The target is a HicB family protein from Lichenibacterium minor, and the binder is an antibody Fv, with each chain numbered sequentially from its first residue.

Target sequence: MKPYIGIVHHDAGSAYGVTFPDASGCFSASDTIDDVFVTAEEALGLWLETAAAEMSAIPQPRDLSVLRCDAHWVESFADAAFVIAVPSPARAFHVAA
Starting design, heavy chain then light chain: VH: QVQLVQSGAEVKKPGSSVKVSCKASGGSINDYRFSWVRQAPGQGLEWMGWIIPLFGVANYAQKFQGRVIITADESSNTAYMELNSLKSEDTAVYYCAKGGVPVTVNYQYTFDNYLDIWGQGTMVTVSS VL: DIVLTQTPLSLPVSLGDQASISCRSSQSLLHSDGNTYLHWYLQKPGQSPKLLIYKVSNRASGVPDRFSGSGSGTDFTLKISRVEAEDLGVYFCSQYSSGSTITFGAGTKLELK

Folding the sequences together gives this model.
């Protein structure tokens, strides 16, 4: 499966915030850059699980080149600290309780 | 058409674990939601959980939370259900079933919840 | 949890009879997306269950048109216009709710008098 693109924002003195153009309403935040990917992966996993459980529509992830040209996201990319590609969480994470 | 073939019958002692496999053919497991359903002798159907292999996300019935592990392996096109800490009450036929074929529009994933195609079932007997 | 109550639990028939099976839910099954995730399965003796009707009234592939489903909200019905020998077995309704769970009715055994 293709990864979902996450747009990372970081203003001085604040957390690293991640938004997902193709997972509307999925957000993560972390206090350190080292945790950005892990927290984003956890948030995306929960979002996918919730959407699947609720029978909500789940957009397929678009490539970064496509998203950069989307007028809705152009300013978000311009303001980004960086961009990440977030795969779906490892299979069966919710199994090992 | 997708077909689901399950692993063979098992006899287990209380306290042990069982892992049942469900191999798909005629389609990719990544296209569907898969559920595991069991049926004790002479009883009705009891849902255990589902997995969406494409995302690697699973959800379990509360009764089985902490004892059941549902996984999938894309390379072998196989779904698995592992039930731990077996009790005599776990004696049942265990079925895998795939969700219906979604109507795909506008580049969206759709994983329907009705159980379209069922495996042949796997008898698991738990006895001392 | 949503409870599905099927009536009758046993339905003796003669071949050629009309049959009607009820499934009543403890709360409305109308989902926020406008769908009603109420499904029917038939389990013939010695076999796996098979999908019969999905989303209240849609017949699964290969299901004869003598089977029909109807209902809304909390009350649902499966009808068989002319029972044939191949229709004998146990009929289960099931539901999927926004709680991400599937539950089944207790089943209705369709059997010869």
């Amino acid at each position: 499966m293709k990864p979902y693109i996450g747009i990372v924002h970081h203003d001085a003195g604040s957390a690293y915030g991640v938004t997902f153009p193709d997972a509307s309403g999925c957000f993560s935040a972390s206090d350190t850059i080292d945790d950005v990917f892990v927290t984003a992966e956890e948030a995306l996993g929960l979002w996918l699980e919730t959407a699947a459980a609720e029978m909500s529509a789940i957009p397929q992830p678009r490539d970064l080149s496509v998203l950069r040209c989307d007028a809705h996201w152009v300013e978000s990319f311009a303001d980004a600290a960086f961009v990440i590609a977030v795969p779906s969480p490892a299979r069966a994470f919710h199994v090992a309780a | 058409q997708v077909q689901l073939v399950q692993s063979g019958a098992e006899v287990k002692k209380p306290g042990s674990s069982v892992k049942v496999s469900c191999k798909a053919s005629g389609g990719s497991i990544n296209d569907y939601r898969f559920s595991w359903v069991r049926q004790a002798p002479g009883q009705g159907l009891e849902w255990m959980g589902w997995i969406i292999p494409l995302f690697g996300v699973a959800n379990y019935a509360q009764k089985f939370q902490g004892r059941v592990i549902i996984t999938a392996d894309e390379s072998s096109n196989t779904a698995y259900m592992e039930l731990n800490s077996l009790k005599s009450e776990d004696t049942a036929v265990y079925y895998c079933a795939k969700g219906g074929v979604p109507v795909t529009v506008n580049y969206q994933y759709t994983f329907d919840n009705y159980l379209d195609i069922w495996g042949q079932g796997t008898m698991v007997t738990v006895s001392s | 949890d949503i409870v599905l109550t099927q009536t009758p639990l046993s339905l003796p028939v003669s071949l050629g009879d009309q049959a009607s099976i009820s499934c009543r839910s403890s709360q409305s099954l109308l989902h926020s997306d406008g769908n009603t995730y109420l499904h029917w399965y038939l389990q013939k003796p010695g076999q796996s269950p098979k999908l019969l009707i999905y989303k209240v009234s849609n017949r699964a592939s290969g299901v004869p048109d003598r089977f029909s489903g109807s209902g809304s909200g909390t009350d649902f019905t499966l009808k068989i216009s002319r029972v044939e020998a191949e229709d004998l077995g146990v009929y289960f309704c099931s539901q999927y709710s926004s709680g991400s769970t599937i539950t089944f009715g207790a089943g209705t055994k369709l059997e010869l008098k």

Every structure and every binding outcome described here was computed by a model; none was measured.

Trial 1: heavy-chain Tyr107Gly / light-chain Tyr96Gln

Heavy-chain Tyr107, in CDR-H3, paired backbone to backbone with target Gln60. Light-chain Tyr96, in CDR-L3, packed against target Ala53 and Met55, and its side chain hydrogen-bonded to the backbone of Ala53. Together, these mutations were predicted to make binding much weaker, so the starting design remained the working design. The model could not settle on a pose for the mutant. Losing two aromatic side chains at once may have cost too much, but the trial cannot separate them.

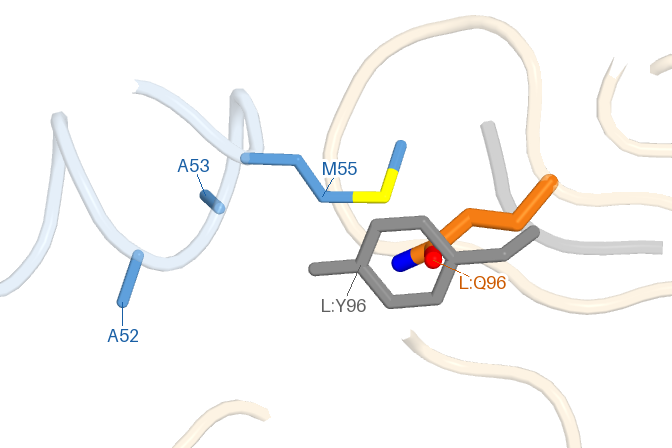
Light-chain Tyr96Gln near target Ala52, Ala53 and Met55, with the old side chain in gray, the new one in orange and the target in blue. The close-ups each come from a single predicted structure, whose polar contacts are dashed; some don't hold up in repeat predictions, and the text doesn't count them.

Trial 2: heavy-chain Gln108Ile / Tyr109Trp / Thr110Ile

These are three neighbors in CDR-H3. Gln108 lay against target Ile58. Tyr109 packed on Ile58, Gln60 and Pro61 and paired with the backbone of Ile58. Thr110 had no lasting contact. The predicted effect of the triple mutation on binding was strongly negative, and the working design was kept. No reliable pose emerged, so there were no new contacts to read, and the old ones don't show which mutation was at fault.

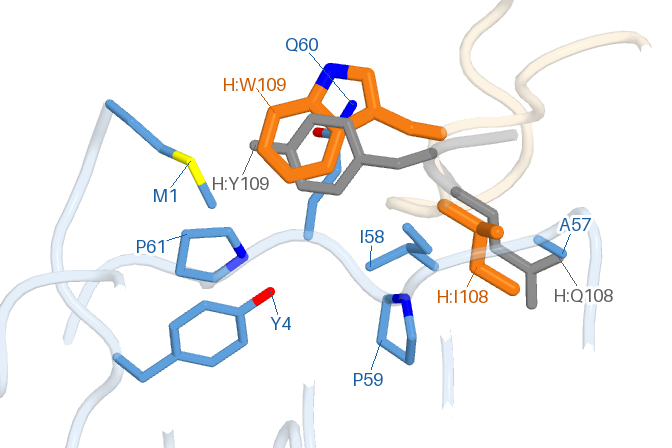
Heavy-chain Tyr109Trp and Gln108Ile near target Met1, Tyr4, Ala57, Ile58, Pro59, Gln60 and Pro61.

Trial 3: heavy-chain Ala58Ile / Tyr107Asp / Phe111Val

Ala58, in CDR-H2, only grazed target Glu49 and Val95. Tyr107 held its backbone pairing with Gln60, and Phe111, also in CDR-H3, brushed Met55. In the model, this combination seemed to hurt binding badly, and it was dropped. The mutant's placement was too uncertain to interpret. One plausible contributor is the smaller, non-aromatic valine at 111, which offers less surface to Met55.

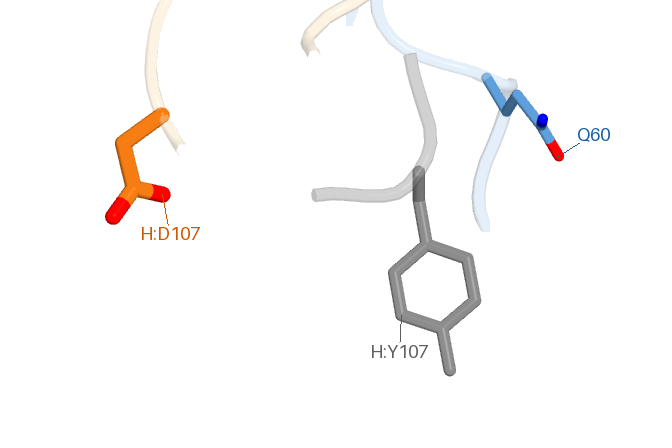
Heavy-chain Tyr107Asp near target Gln60, with the mutant laid onto the earlier design's pose.

Trial 4: heavy-chain Val105Glu / Tyr107Gly / Tyr109Trp

All three sit in CDR-H3. Val105 touched nothing steadily, Tyr107 paired with the backbone of Gln60, and Tyr109 packed on Ile58, Gln60 and Pro61 while pairing with the backbone of Ile58. The three mutations together were predicted to make binding stronger, and all were carried into the working design. Glu105 still touched nothing, and Gly107 kept a backbone hydrogen bond to Gln60. Trp109 kept its old contacts and added Met1, while the unchanged Gln108 gained Ala57. The larger aromatic ring of tryptophan probably suits this apolar surface, though the trial doesn't isolate it.

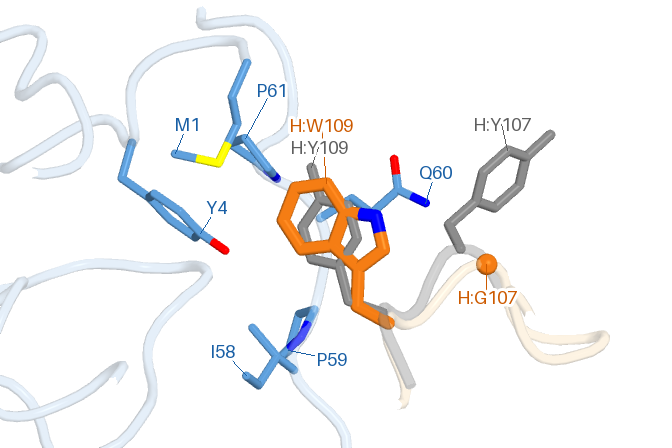
Heavy-chain Tyr109Trp and Tyr107Gly near target Met1, Tyr4, Ile58, Pro59, Gln60 and Pro61.

Trial 5: heavy-chain Val57Leu / light-chain Tyr96Leu / Gly99Ile

Heavy-chain Val57, in CDR-H2, packed on target Glu49 and Phe93. Light-chain Tyr96 still packed on Ala53 and Met55 and hydrogen-bonded to the backbone of Ala53; Gly99, nearby in CDR-L3, made no steady contact. The predicted effect on binding was negative, and the working design stood. Leu57 exchanged Phe93 for Leu48, Leu96 kept only Met55, and Ile99 merely skimmed Ala53. Heavy-chain Trp50 also lost Ala53, and Phe55 lost a backbone hydrogen bond to Ser88. Part of the cost may be that a leucine side chain cannot hydrogen-bond as tyrosine did.

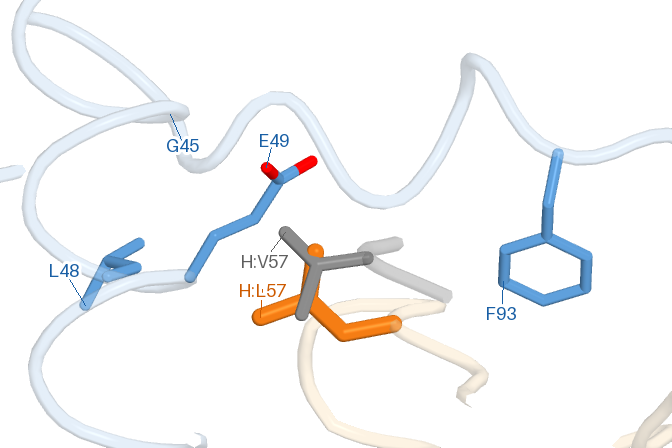
Heavy-chain Val57Leu near target Gly45, Leu48, Glu49 and Phe93.

Trial 6: heavy-chain Arg33Lys / Gly107Phe / Gln108Glu

Arg33, in CDR-H1, hydrogen-bonded through its side chain to the backbone of target Ala52. Gly107 made its backbone bond to Gln60, and Gln108 packed on Ala57, Ile58 and Pro59. These mutations seemed to hurt predicted binding, and none was kept. The binder shifted on the target. Lys33 only grazed Ala52; Phe107 kept the Gln60 pairing and reached Arg62; Glu108 lost Pro59 but gained a backbone bond to Gln60. Trp109 gained Pro59 and light-chain Asp33 gained Ser56, while heavy-chain Asn113 and light-chain Tyr37 lost Met55, and light-chain His31 lost its bond to Glu54. A charged glutamate among mostly apolar neighbors may have been unfavorable.

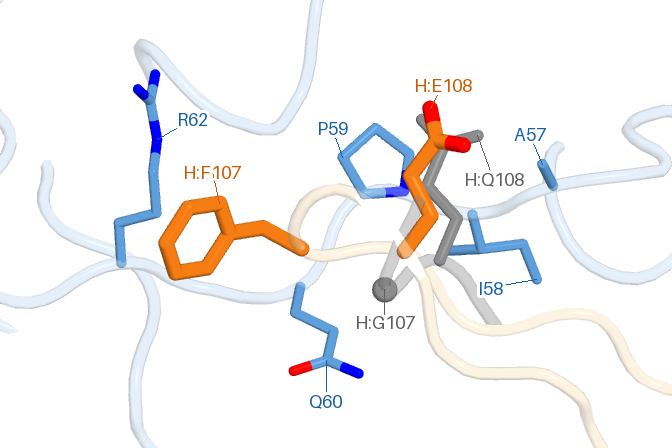
Heavy-chain Gln108Glu and Gly107Phe near target Ala57, Ile58, Pro59, Gln60 and Arg62.

Trial 7: heavy-chain Arg33Ser / Phe55Tyr / Gln108Leu

Arg33 held the backbone of Ala52, and Gln108 packed on Ala57, Ile58 and Pro59. Phe55, in CDR-H2, packed on target Met1, Leu48 and Ile58 and made a backbone hydrogen bond to Ser88. The combined mutations were predicted to make binding much weaker, so the working design was unchanged. The model gave no dependable pose. Tyrosine's added hydroxyl may fit poorly where phenylalanine met greasy side chains, but the other two mutations could equally have contributed.

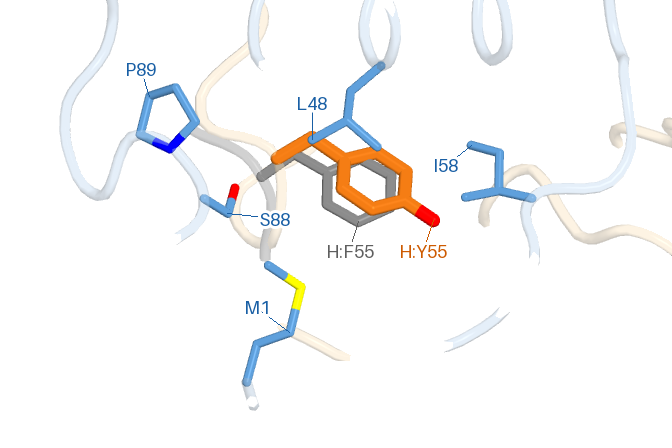
Heavy-chain Phe55Tyr near target Met1, Leu48, Ile58, Ser88 and Pro89, with the mutant laid onto the earlier design's pose.

Trial 8: heavy-chain Phe55Tyr / Gly56Ile

Phe55 had the same contacts as before. Beside it, Gly56 lightly touched a run of target residues from Pro89 to Phe93. The predicted effect of the pair on binding was strongly negative, and neither mutation was carried forward. Again the mutant could not be placed with confidence. Glycine has no side chain, so a bulky isoleucine at 56 may have crowded the nearby target loop.

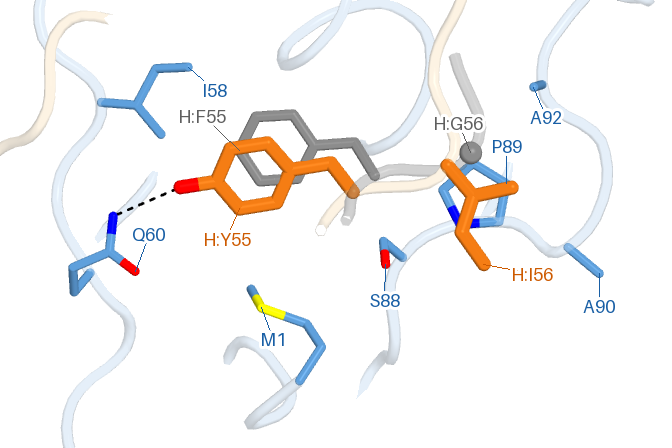
Heavy-chain Phe55Tyr and Gly56Ile near target Met1, Ile58, Gln60, Ser88, Pro89, Ala90 and Ala92.

Trial 9: heavy-chain Arg33Thr / Asn113Arg

Arg33 hydrogen-bonded to the backbone of Ala52, while Asn113, late in CDR-H3, packed on Met55. This pair of mutations seemed to help predicted binding by a large margin, and both entered the working design. The pose shifted. Thr33 just grazed Met55, but the side chain of Arg113 hydrogen-bonded to the backbone of Glu54 and still packed on Met55. Trp50 gained Met55, and Ile52 gained both Ala52 and Met55. In exchange, backbone bonds from Phe55 to Ser88 and from Gly107 to Gln60 were lost, as was light-chain His31's bond to Glu54. Arginine's length and hydrogen-bonding ability probably helped, though Thr33 changed alongside it.

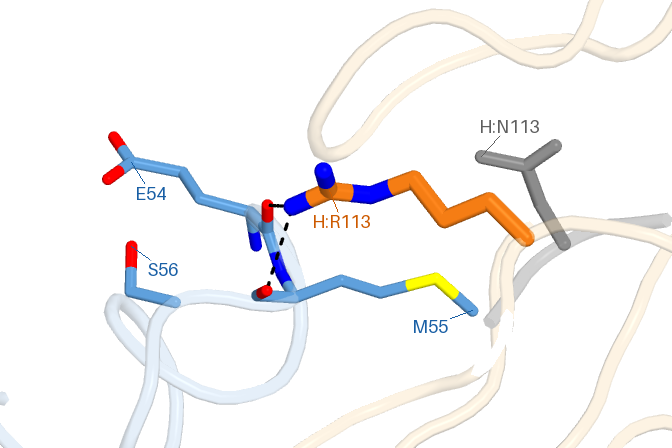
Heavy-chain Asn113Arg near target Glu54, Met55 and Ser56, with the old binder laid onto the new pose.

Trial 10: heavy-chain Leu54Ile / Gln108Val / Arg113Asn

Leu54, in CDR-H2, packed on target Met1. Gln108 packed on Ala57 and Pro59, and Arg113 held Glu54 and Met55. The three mutations were predicted to make binding weaker, and the working design was retained. Ile54 only skimmed Met1 and Arg91. Val108 kept its contacts and added Ile58, whereas Asn113 lost the bond to Glu54 and most of its hold on Met55. Light-chain Tyr96 gained a bond to the backbone of Glu54, and heavy-chain Thr110 lost Ala57. Asparagine's shorter side chain is a likely part of the loss.

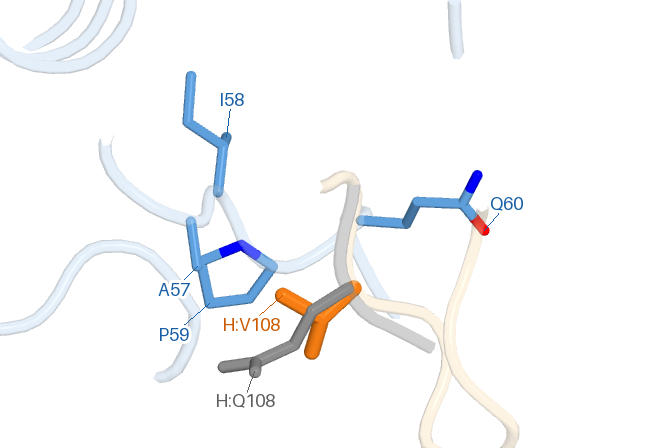
Heavy-chain Gln108Val near target Ala57, Ile58, Pro59 and Gln60.

Trial 11: heavy-chain Leu54Thr / Gly56Ala / Arg113Leu

Leu54 packed on Met1, Gly56 grazed Arg91, and Arg113 bonded to the backbone of Glu54 while packing on Met55. The predicted effect of this set on binding was strongly negative, and it was discarded. The mutant had no trustworthy pose. Leucine at 113 could still meet Met55, but its side chain cannot hydrogen-bond to Glu54, which may explain some of the damage.

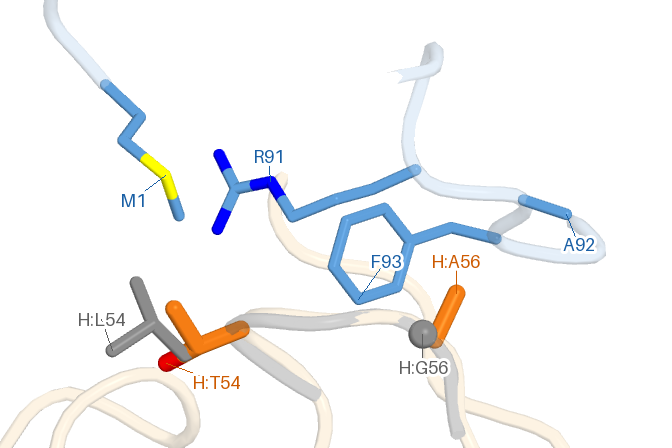
Heavy-chain Leu54Thr and Gly56Ala near target Met1, Arg91, Ala92 and Phe93, with the mutant laid onto the earlier design's pose.

Trial 12: heavy-chain Gln108Ile / light-chain Tyr96Gln / Ser97Val

Heavy-chain Gln108 packed on Ala57 and Pro59. Light-chain Tyr96 now packed only on Met55, and its neighbor Ser97 touched nothing steadily. The combination seemed to help predicted binding, and all three mutations joined the working design. Ile108 kept the same two partners, Gln96 faded to a light touch on Met55, and Val97 still made no steady contact. Heavy-chain Thr33 gained Met55 while Thr110 lost Ala57. Isoleucine's apolar side chain probably suits alanine and proline better than glutamine's did, though the light-chain mutations may have mattered too.

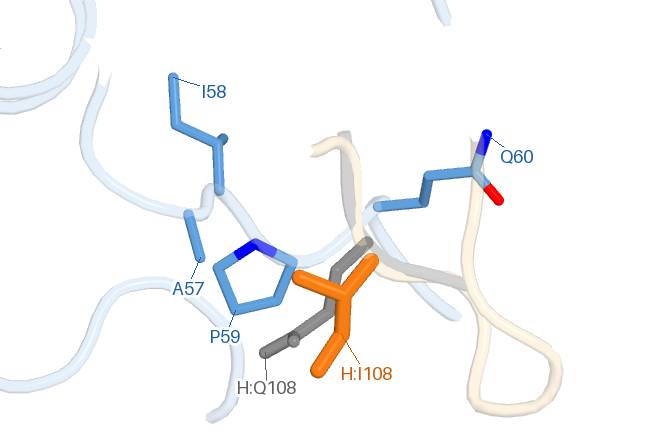
Heavy-chain Gln108Ile near target Ala57, Ile58, Pro59 and Gln60.

Trial 13: light-chain Ser98Tyr / Gly99Arg

Both residues sit in CDR-L3. Ser98 grazed target Glu54, and Gly99 grazed Ala53, Glu54 and Met55. The two mutations were predicted to make binding much weaker, and the working design stayed in place. No clear pose was found. Small residues were already close to the target here, so two large side chains may simply have lacked room.

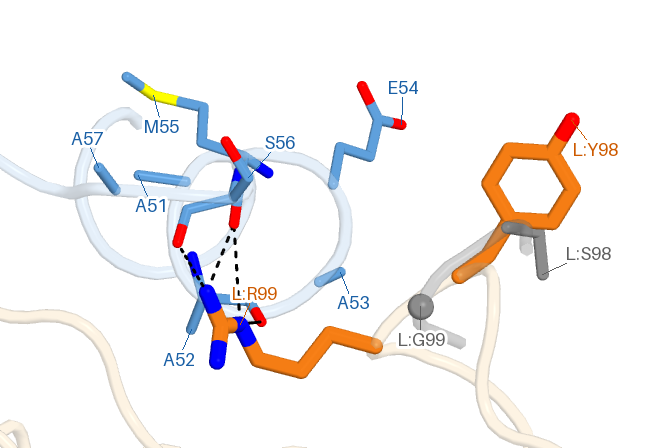
Light-chain Gly99Arg and Ser98Tyr near target Ala51, Ala52, Ala53, Glu54, Met55, Ser56 and Ala57.

Trial 14: heavy-chain Gly107Glu / Phe111Ile

Gly107 again paired backbone to backbone with Gln60. Phe111 by now packed on Met55, Ser56 and Ile58. The predicted effect of the two mutations on binding was negative, and they were not adopted. Glu107 kept the Gln60 pairing, but Ile111 kept only Met55, and Thr33 lost its own contact there. The smaller, non-aromatic side chain at 111 probably covered less of the target.

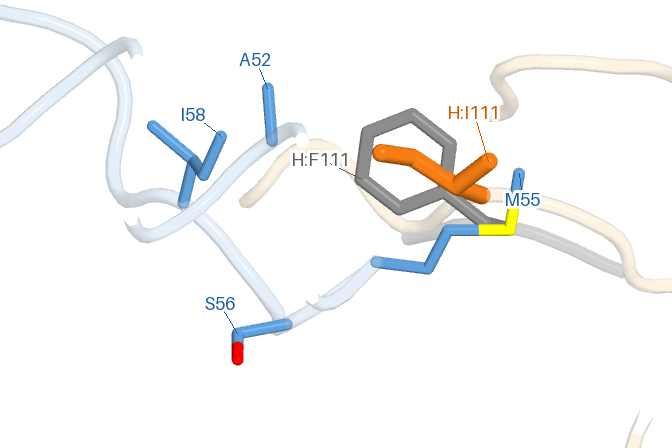
Heavy-chain Phe111Ile near target Ala52, Met55, Ser56 and Ile58.

Trial 15: heavy-chain Leu54Gln / Arg113Ser

Leu54 packed on Met1. Arg113's side chain hydrogen-bonded to the backbones of both Glu54 and Met55, and it packed on Met55. In the model, the double mutation seemed to hurt binding severely, and the working design was kept. The mutant's pose was not reliable. Serine is probably too short to replace arginine's reach, while polar glutamine may suit Met1 less well than leucine.

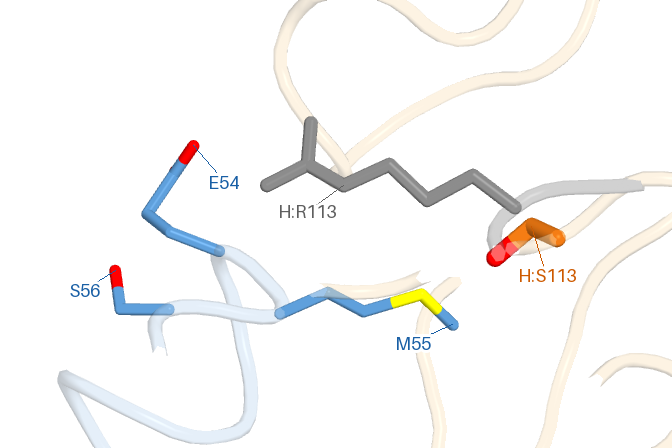
Heavy-chain Arg113Ser near target Glu54, Met55 and Ser56, with the mutant laid onto the earlier design's pose.

Trial 16: heavy-chain Gly56Arg / Trp109Asn / Thr110Ile

Gly56 now paired backbone to backbone with target Ala92. Trp109 packed on Met1, Ile58, Pro59, Gln60 and Pro61 and paired with the backbone of Ile58; Thr110 brushed Ala57. Together the mutations were predicted to make binding much weaker, and none was kept. Arg56 packed on Phe93 and moved its backbone pairing to His94. Asn109 kept the Ile58 pairing and added a side-chain bond to that backbone, but packed on Ile58 alone. Ile110 still only brushed Ala57, and Leu54 lost Met1. Small, polar asparagine probably could not replace tryptophan's broad apolar contact.

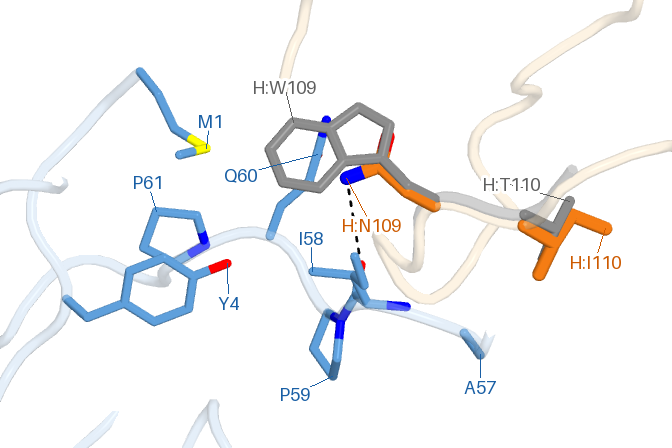
Heavy-chain Trp109Asn and Thr110Ile near target Met1, Tyr4, Ala57, Ile58, Pro59, Gln60 and Pro61.

The final design

The best design was the one reached in trial 12, predicted to bind far better than the start. It carries heavy-chain Arg33Thr, Val105Glu, Tyr107Gly, Gln108Ile, Tyr109Trp and Asn113Arg, with light-chain Tyr96Gln and Ser97Val.

Final design, heavy chain then light chain: VH: QVQLVQSGAEVKKPGSSVKVSCKASGGSINDYTFSWVRQAPGQGLEWMGWIIPLFGVANYAQKFQGRVIITADESSNTAYMELNSLKSEDTAVYYCAKGGVPVTENGIWTFDRYLDIWGQGTMVTVSS VL: DIVLTQTPLSLPVSLGDQASISCRSSQSLLHSDGNTYLHWYLQKPGQSPKLLIYKVSNRASGVPDRFSGSGSGTDFTLKISRVEAEDLGVYFCSQQVSGSTITFGAGTKLELK

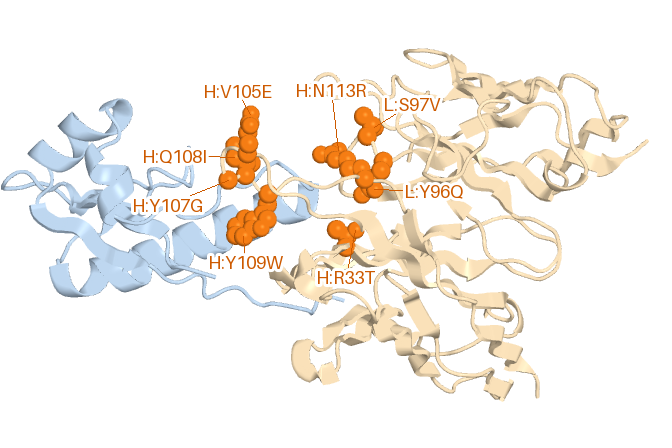
The whole final complex, with the target in pale blue, the binder in pale orange and the side chains that differ from the start as orange spheres.

What this target wants from a binder

The predictions favor a heavy chain that covers an apolar surface around target Met1, Ala52, Ala53, Met55, Ile58, Pro59 and Pro61. At heavy-chain 109 they favor a large aromatic residue: tryptophan was adopted in one combination, although it also appeared in a failed one. At 111, phenylalanine looks worth keeping, since valine and isoleucine both came with losses. Isoleucine is a reasonable choice at 108, but apolar residues there also appeared in losing sets.

Position 113 favors arginine, which can bond to the backbone of Glu54 while packing on Met55; asparagine, leucine and serine all accompanied losses. At 107, glycine serves well because the contact with Gln60 runs through the backbone.

In CDR-H2, the predictions favor keeping Leu54, Phe55 and Gly56. Replacements at 54 always came with a change at 113, so that lesson is tentative. Tyrosine at 55 and any side chain at 56 are best avoided, though neither was tested alone. In the light chain, large side chains at 98 and 99 look risky, while glutamine at 96 was tolerated in the final design.